Tuning a nanobody against hydroxymethylglutaryl-CoA reductase

The surface this nanobody covers on hydroxymethylglutaryl-CoA reductase from an Anaerolineae bacterium is a largely hydrophobic patch bordered by lysines. It is formed by the start of the chain shown, a short helix and neighboring loops with exposed backbone.

Target sequence: MPKVPAFLLKKLYVKDSLRATDDGFSLTIKNTLAPGTITHVRAVVLDGQEIAVERIAIGRGENQRPAVRITPQTPFIFNLNEEAQVWVKGTRLTAGRHQLLVKVTTKEVGDLDIPVEDEYRE

Starting nanobody: QVQLVESGGGLVRTGGSLRLSCAASGSNIDIHVTKWYRQAPGLQREWIATIFYSGVKIYASSVEGRFTGSRENEETVYLYLNNLEPEDTAVYYCEVFVYDDPDTYWGQGTQVTVSS

A model of the two together, with the target as the first chain:
Amino acid sequence: MPKVPAFLLKKLYVKDSLRATDDGFSLTIKNTLAPGTITHVRAVVLDGQEIAVERIAIGRGENQRPAVRITPQTPFIFNLNEEAQVWVKGTRLTAGRHQLLVKVTTKEVGDLDIPVEDEYRE
Amino acid sequence: QVQLVESGGGLVRTGGSLRLSCAASGSNIDIHVTKWYRQAPGLQREWIATIFYSGVKIYASSVEGRFTGSRENEETVYLYLNNLEPEDTAVYYCEVFVYDDPDTYWGQGTQVTVSS
């Protein structure tokens, strides 16, 4: 059994937060469950296509942190009720419906695959 | 609409124990996450525990080892408060996430008072 059911993980995604950026796109996750310690970003999957971790950053507002630098020694602390952005570089969203998985590892509950489904409009 | 009632608060001596309950009423209630909070006089509301229906339990350091959450059934969850100290004096609240419901629900709180 998964330690955190998918329907709860779906609630973390902030609806209508898919945004174009200069070189890709971003989305927003809000931690509504419990304080968390992210020790790895394993992957982002966009419409079935895995995005290299080197093209991913996690941030709060304007502060981006390369996903490859998130390790158990230098984790991303994600407090309760905080919002964080996931930035994907080198890939632009087309208009329409998209499905993503944000795959992370946490100290508290292990691996989580956060599902995102939303409409993107140019 | 889901209605929540917290109960089980009261006055206890230092070292005592209480069992708080959070009971939901409504149609087809199935509580999947319970978050417990407390608010002491003059302080901000403090998160103290998140209890998942799967059995995963996460506690704030201030209460870990002394408090234990459990899910009794689909509609009722408990928080066991052990080895209480005067600093645990607060109004205790639950917030629940019900299966297949986009909203969360809060109770009105139950007072816990710990005397010296």

Every structure and outcome here comes from computer prediction, and none from experiment. Residues are numbered sequentially along each chain, without an antibody numbering scheme.

At the outset, binder H32 and Y99 rest against F7 on the target helix, V33 meets target L8, and F97 spans target L8, K11 and L33. The backbone of binder D101 hydrogen-bonds to target K11. Binder K35, T50 and S54 hydrogen-bond to the target backbone at T32, L33 and K3, respectively, while framework W47 covers target P35 and L80. Each step mutates the working design, the best so far, and is compared with it.

What do H32I+K35V+Y99F do in CDR1 and CDR3?

Result: Predicted affinity falls sharply, and the nanobody has no reliable placement. Valine cannot make lysine's side-chain hydrogen bond to target T32, and both rings that meet target F7 are altered. Any of these changes could contribute.

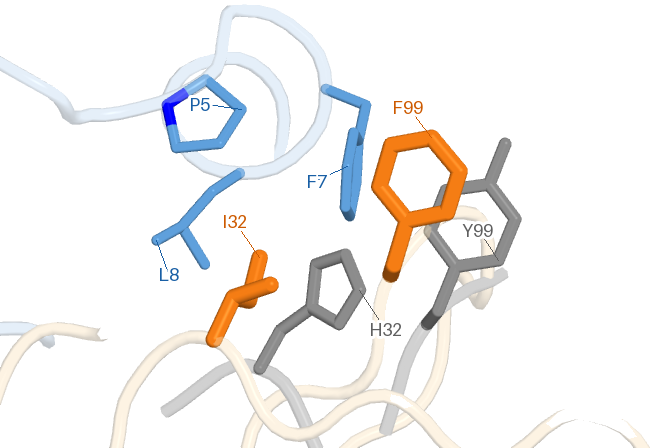
H32I and Y99F near target P5, F7 and L8, with old side chains gray, new ones orange and target residues blue. These views use one predicted model apiece and draw its polar contacts as dashes; the text goes by what most predictions agree on, which may be fewer bonds.

How does the CDR2 pair T50S+Y53H fare?

Result: It is predicted to be neutral and is not kept. Serine retains the hydroxyl and the hydrogen bond to target L33, but gives up threonine's packing against L33 and A34. Binder residue 53 shifts from target P5 to M1, while binder F52 gains target A34 and V56 loses target K3.

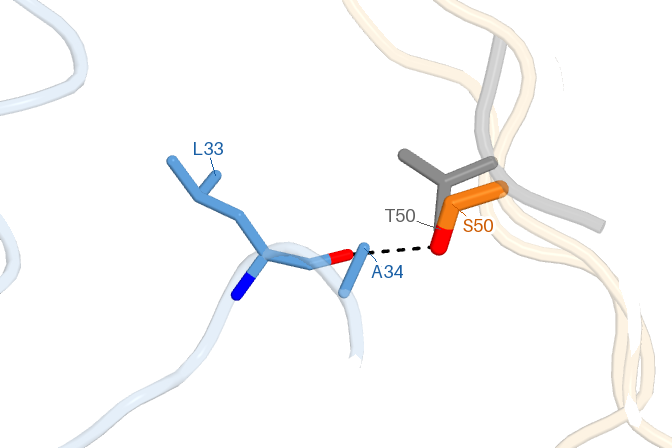
T50S beside target L33 and A34.

What happens with T50N+V56W, also in CDR2?

Result: This is expected to be a much weaker binder, with no dependable bound structure. Asparagine changes the reach of the group that bonds to target L33, and tryptophan adds considerable bulk by target K3. Crowding at either site is plausible.

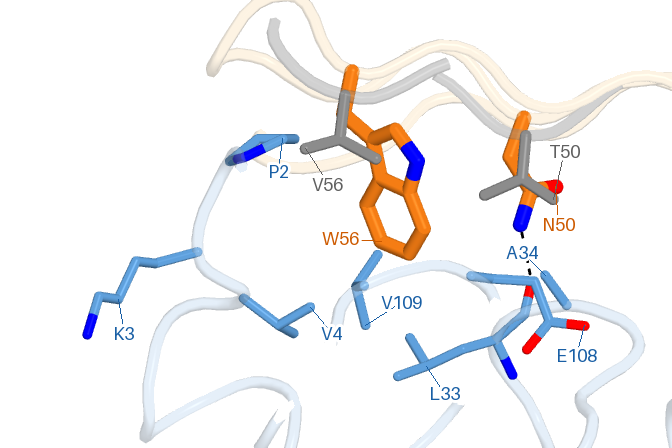
V56W and T50N among target K3, L33, A34 and V109.

What does T50R+Y53L+V56F do to CDR2?

Result: The variant comes out far behind in the prediction, and its position on the target is uncertain. Arginine puts a long, charged chain where threonine fits against target L33 and A34. The reshaped side chains facing target P5 and K3 may share the blame.

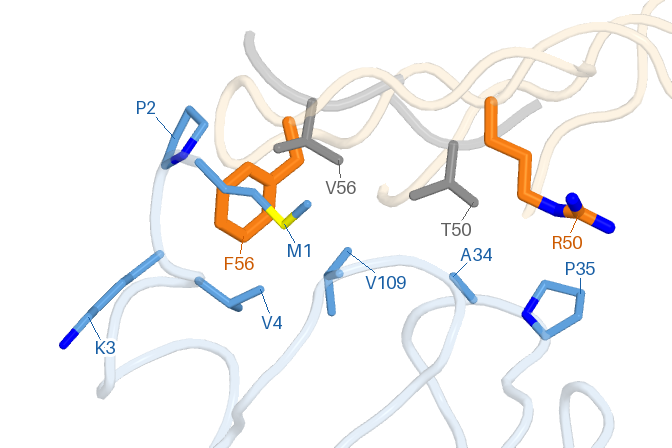
V56F and T50R near target K3, V4, A34 and P35.

Where does T50Y+Y53M+D100W, spanning CDR2 and CDR3, leave the design?

Result: Predicted affinity drops steeply, and no convincing complex emerges. Tyrosine may be too large for threonine's place against the target loop. However, the binder also loses its ring at target P5 and gains a bulky one where D100 only grazes target F7.

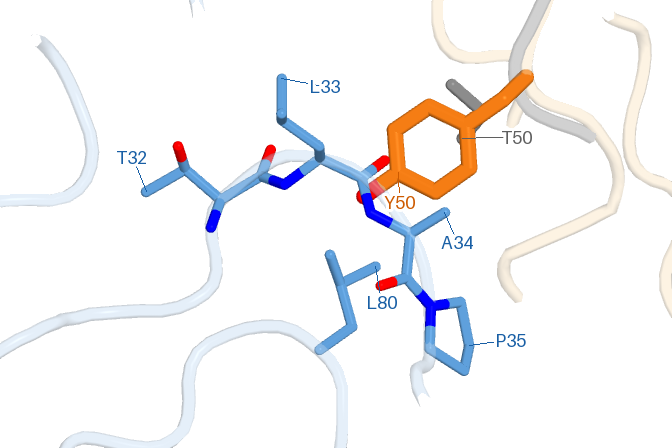
T50Y laid onto the earlier design's pose, near target T32, L33, A34 and L80.

What follows from F52R+Y99G+D100L in the same loops?

Result: The set is predicted to be strongly deleterious, leaving the new contacts unresolved. Binder F52 normally lies against target V4 and L33, nonpolar neighbors that probably suit a charge poorly. Glycine at 99 also removes a ring from target F7.

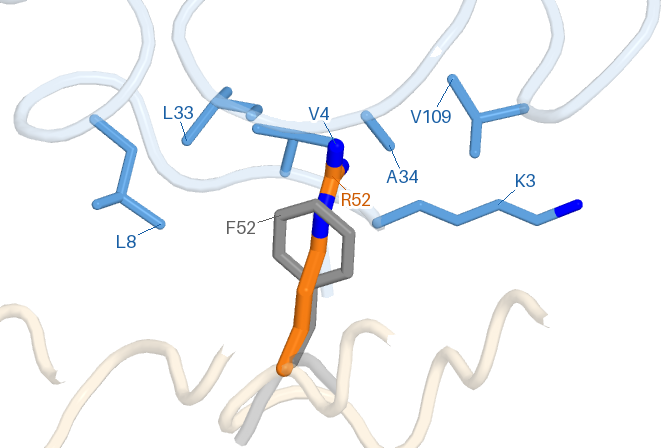
F52R superimposed on the earlier design's pose, among target V4, L8 and L33.

What is the outcome of I29V in CDR1?

Result: Predicted affinity holds about level, and isoleucine stays. Neither side chain makes a lasting contact with the target, which probably explains why trimming one carbon matters little.

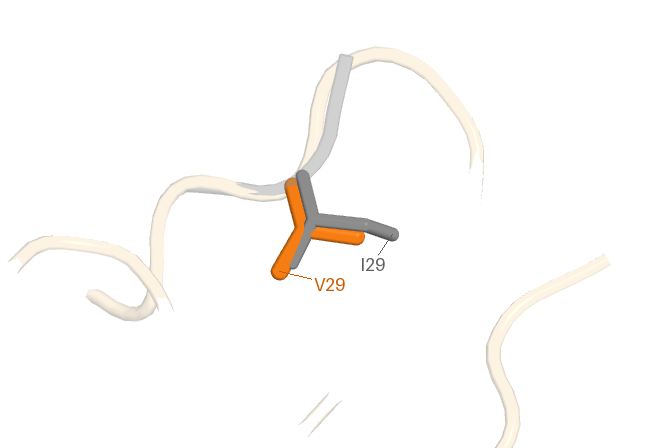
I29V, with no target residue close enough to draw.

How about T50M+F97L+Y99M, across CDR2 and CDR3?

Result: A far weaker binder is expected, and it cannot be placed with confidence. Methionine lacks the hydroxyl that bonds to target L33, and CDR3 trades its rings against the target helix for aliphatic chains. Hydrophobicity alone seems insufficient to preserve the fit.

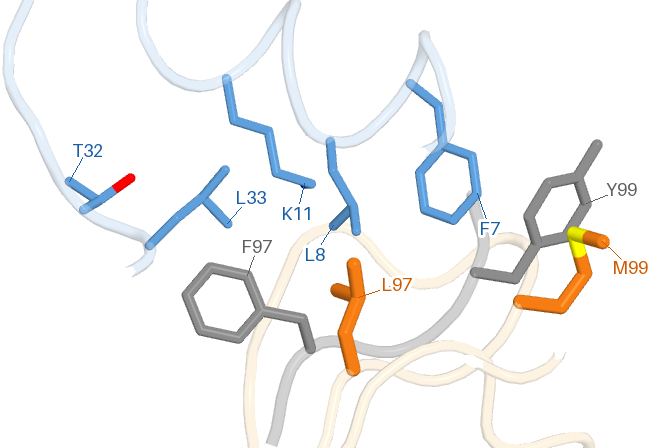
F97L and Y99M facing target F7, L8, K11 and L33.

What does D100G do by itself in CDR3?

Result: Predicted affinity falls. Binder D100 only brushes target F7, yet with glycine there, binder F97 loses target K11 and L33, and binder D101 loses its backbone hydrogen bond to K11. Added flexibility may unsettle the loop, at least in this sequence context.

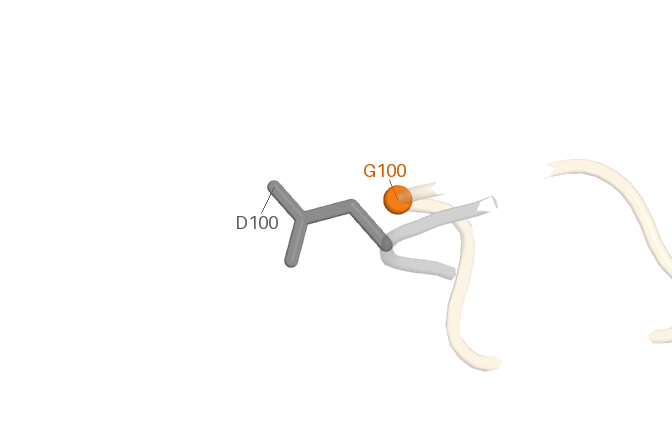
D100G, with no target residue within drawing range.

What comes of K35R+Y53A+Y99R, one mutation in each CDR?

Result: It lands far behind in the prediction, without a trustworthy binding arrangement. Arginine keeps the charge at binder position 35, but its broader tip may fit poorly by target T32 and L80. Rings facing target P5 and F7 also disappear, so the cause remains open.

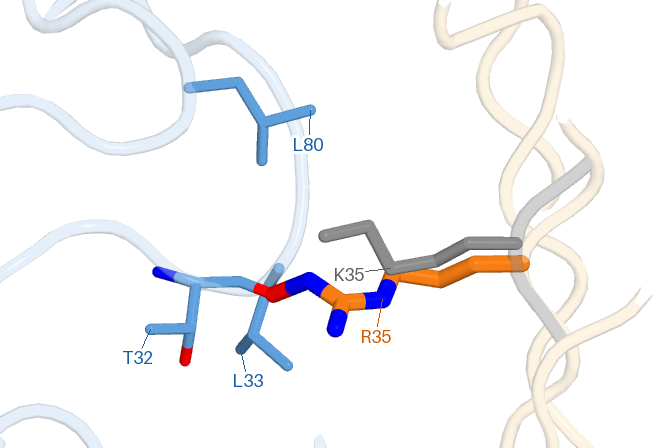
K35R beside target T32, L33 and L80.

What if tyrosines in CDR2 and CDR3 change together, as Y53T+Y99H?

Result: The prediction is about even, and the working design stays. Binder T53 has no steady contact with target P5, and H99 only skims target F7. Neither tyrosine's packing appears essential.

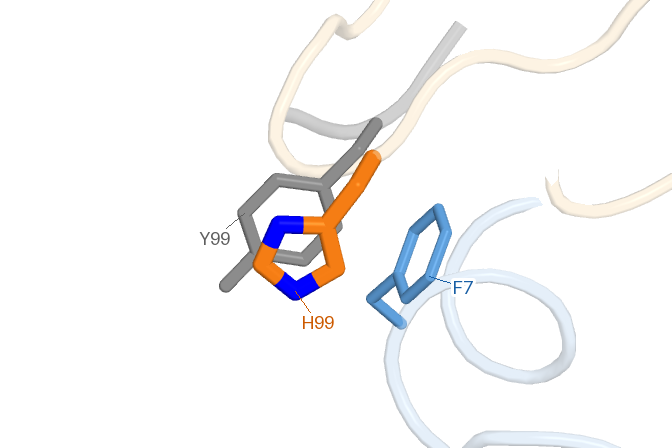
Y99H next to target F7.

How does the nanobody respond to V33K+F52I+P102T, spread over the CDRs?

Result: Predicted affinity falls a long way, and the bound geometry is unclear. Lysine brings a charge to the hydrophobic contact with target L8, while isoleucine reshapes the contact with target V4 and L33. Losing the proline near target K11 may also loosen CDR3.

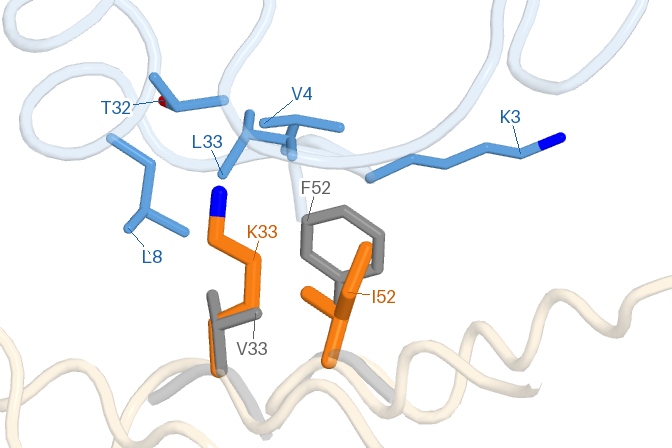
F52I and V33K laid onto the earlier design's pose, near target V4, L8 and L33.

What is the effect of V56P in CDR2?

Result: It is predicted to be neutral, so the starting sequence remains the working design. Valine touches target K3, whereas the proline ring settles against target V109, apparently an even trade.

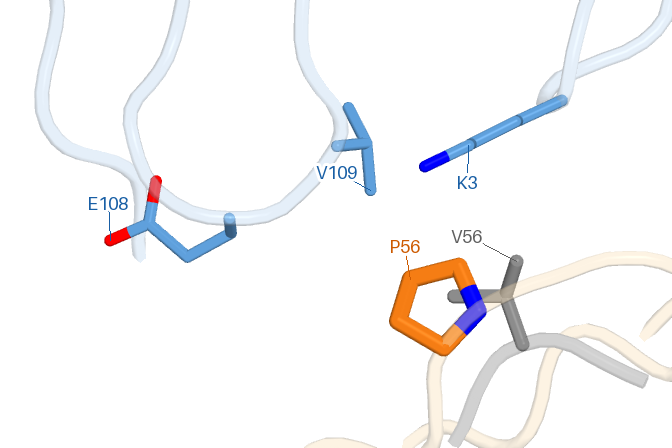
V56P near target K3, E108 and V109.

How does S54D, in the same loop, turn out?

Result: This single mutation is predicted to be strongly deleterious, and no reliable complex is found. Serine lies against target K3 and hydrogen-bonds to its backbone. Aspartate might seem a natural partner for a lysine, but it is larger than serine and may press a negative charge against that backbone.

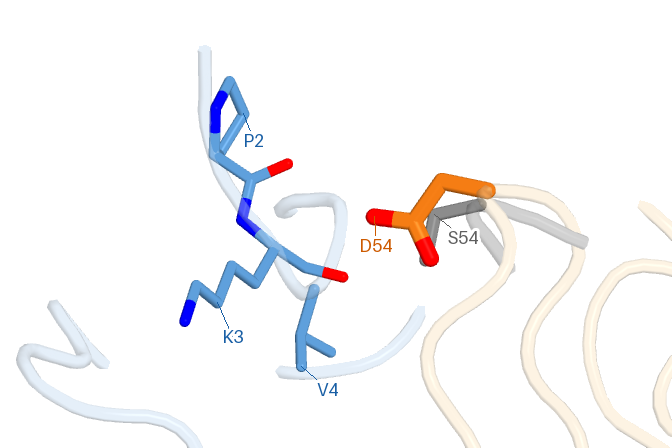
S54D beside target P2, K3 and V4.

What does the CDR2 combination Y53K+V56P do?

Result: Predicted affinity rises sharply, and this becomes the working design. Binder P56 again trades target K3 for V109, while K53 leaves target P5 without finding a steady partner. Since proline alone is neutral, the lysine appears to matter, by itself or together with proline. The contacts do not explain how.

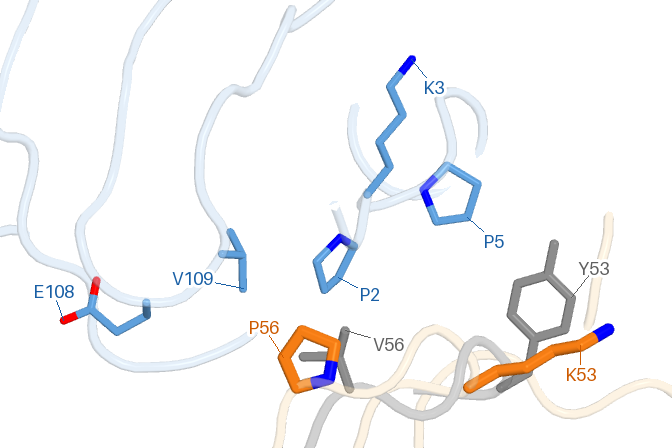
V56P and Y53K near target K3, P5 and V109.

What does S54T do on this background?

Result: It is expected to be a weaker binder, so serine stays. Threonine also carries a hydroxyl, yet it loses the hydrogen bond to the backbone of target K3 and only grazes that residue. Its extra methyl group may be hard to accommodate so close to the target chain.

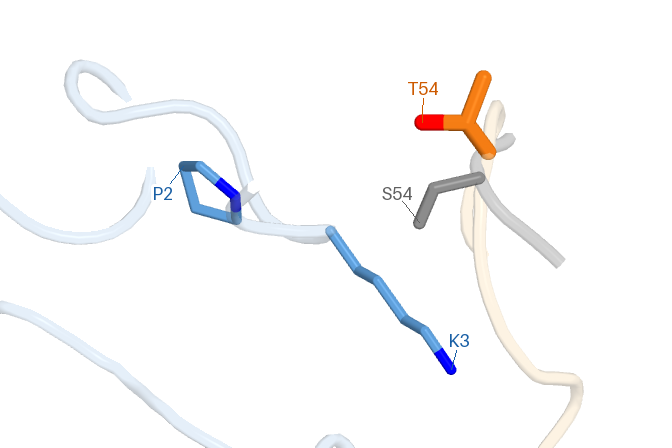
S54T next to target P2 and K3.

How does P56M fare, two residues further along CDR2?

Result: It comes out far behind in the prediction, and proline is retained. Both side chains lie against target V109, so the contacts do not account for the drop. Proline and valine are both compact and restrict the backbone, and a long, flexible methionine may hold the loop less well.

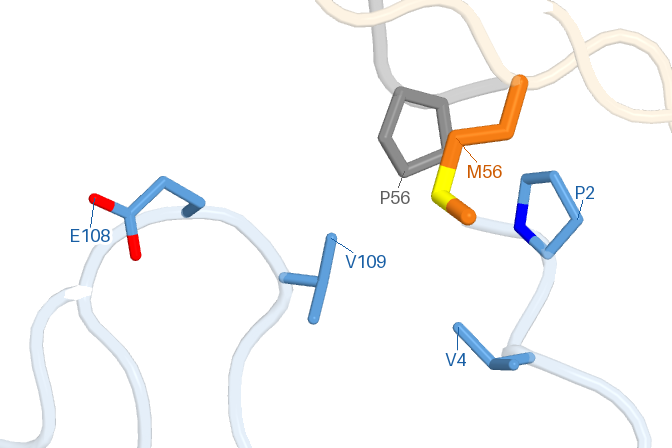
P56M among target P2, V4, E108 and V109.

What happens with F52M, also in CDR2?

Result: It is predicted to be beneficial and joins the working design. Methionine keeps the contact with target V4 and reaches target L8 in place of L33. Around it, binder Y37 gains target L80, W47 gains target A34 and P56 gains target V4. In exchange, binder T50 leaves target A34, F97 leaves target L33, and S54 loses its hydrogen bond to target K3. A pliable nonpolar chain may let the nanobody settle onto the patch better than a rigid ring does.

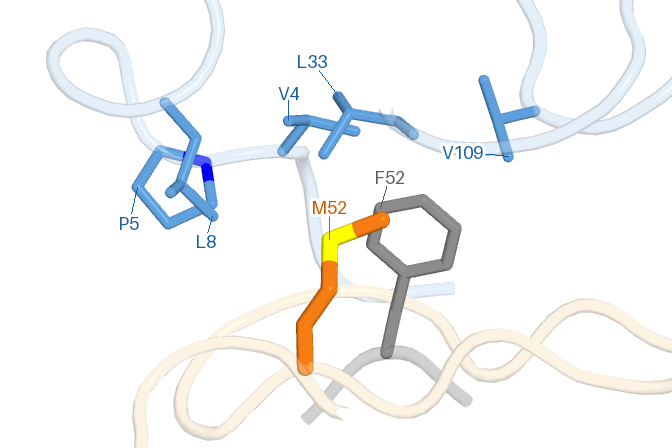
F52M among target V4, P5, L8 and L33.

Where does S54G+D100G+P102D, across CDR2 and CDR3, take the design?

Result: Predicted affinity rises, and all three mutations are carried forward. Binder G54 lightly brushes target K3 and P5, as serine does, and now P2 as well. Binder positions 100 and 102 have no lasting target contact before or after, while M52 adds packing against target L33. The gain may come from altered loop shapes, but no one mutation can be credited. D100G, deleterious alone in the starting design, is part of an improvement here, which suggests that its surroundings matter.

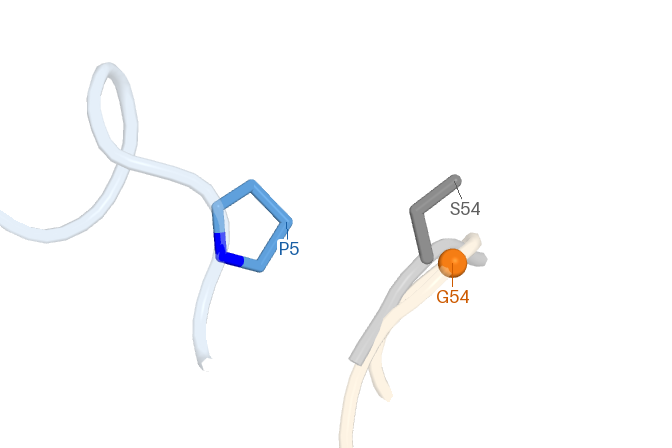
S54G near target P5.

The best design overall carries F52M+Y53K+S54G+V56P+D100G+P102D. It comes out far ahead of the starting nanobody in the prediction, and its interface is modelled with confidence.

Final nanobody: QVQLVESGGGLVRTGGSLRLSCAASGSNIDIHVTKWYRQAPGLQREWIATIMKGGPKIYASSVEGRFTGSRENEETVYLYLNNLEPEDTAVYYCEVFVYGDDDTYWGQGTQVTVSS

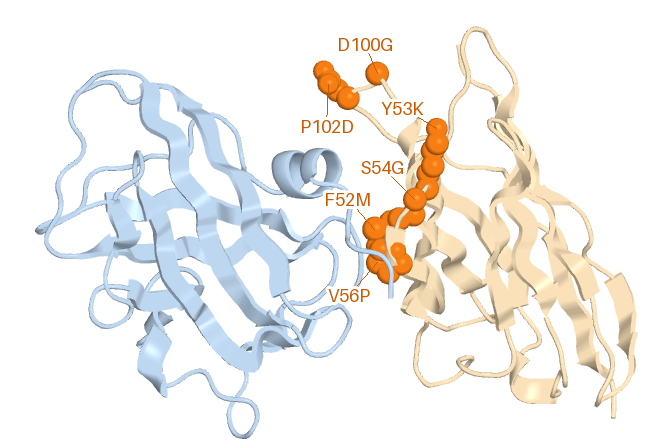
The whole final complex, with the target pale blue, the binder pale orange and the side chains that differ from the start as orange spheres.

The predictions favor a binder that covers this target's hydrophobic patch with well-fitted nonpolar side chains. Binder V33 and M52 meet target L8 and L33, with M52 also reaching target V4. The rings of binder H32, F97 and Y99 gather around target F7, although histidine appears tolerable at 99. Binder P56 and I58 share target V109, and framework Y37 and W47 cover target L80. Within this surface, binder K35 and T50 hydrogen-bond to the target backbone at T32 and L33.

The favored choices are lysine at 35, a small hydroxyl-bearing residue at 50, methionine at 52, a very small residue at 54, and lysine at 53 paired with proline at 56. Single mutations argue against aspartate or threonine at 54 and methionine at 56. Larger residues at 50, aromatics at 56, positive charges at 33 or 52, and replacements for K35 or F97 also look worth avoiding, though that evidence comes only from combined mutations.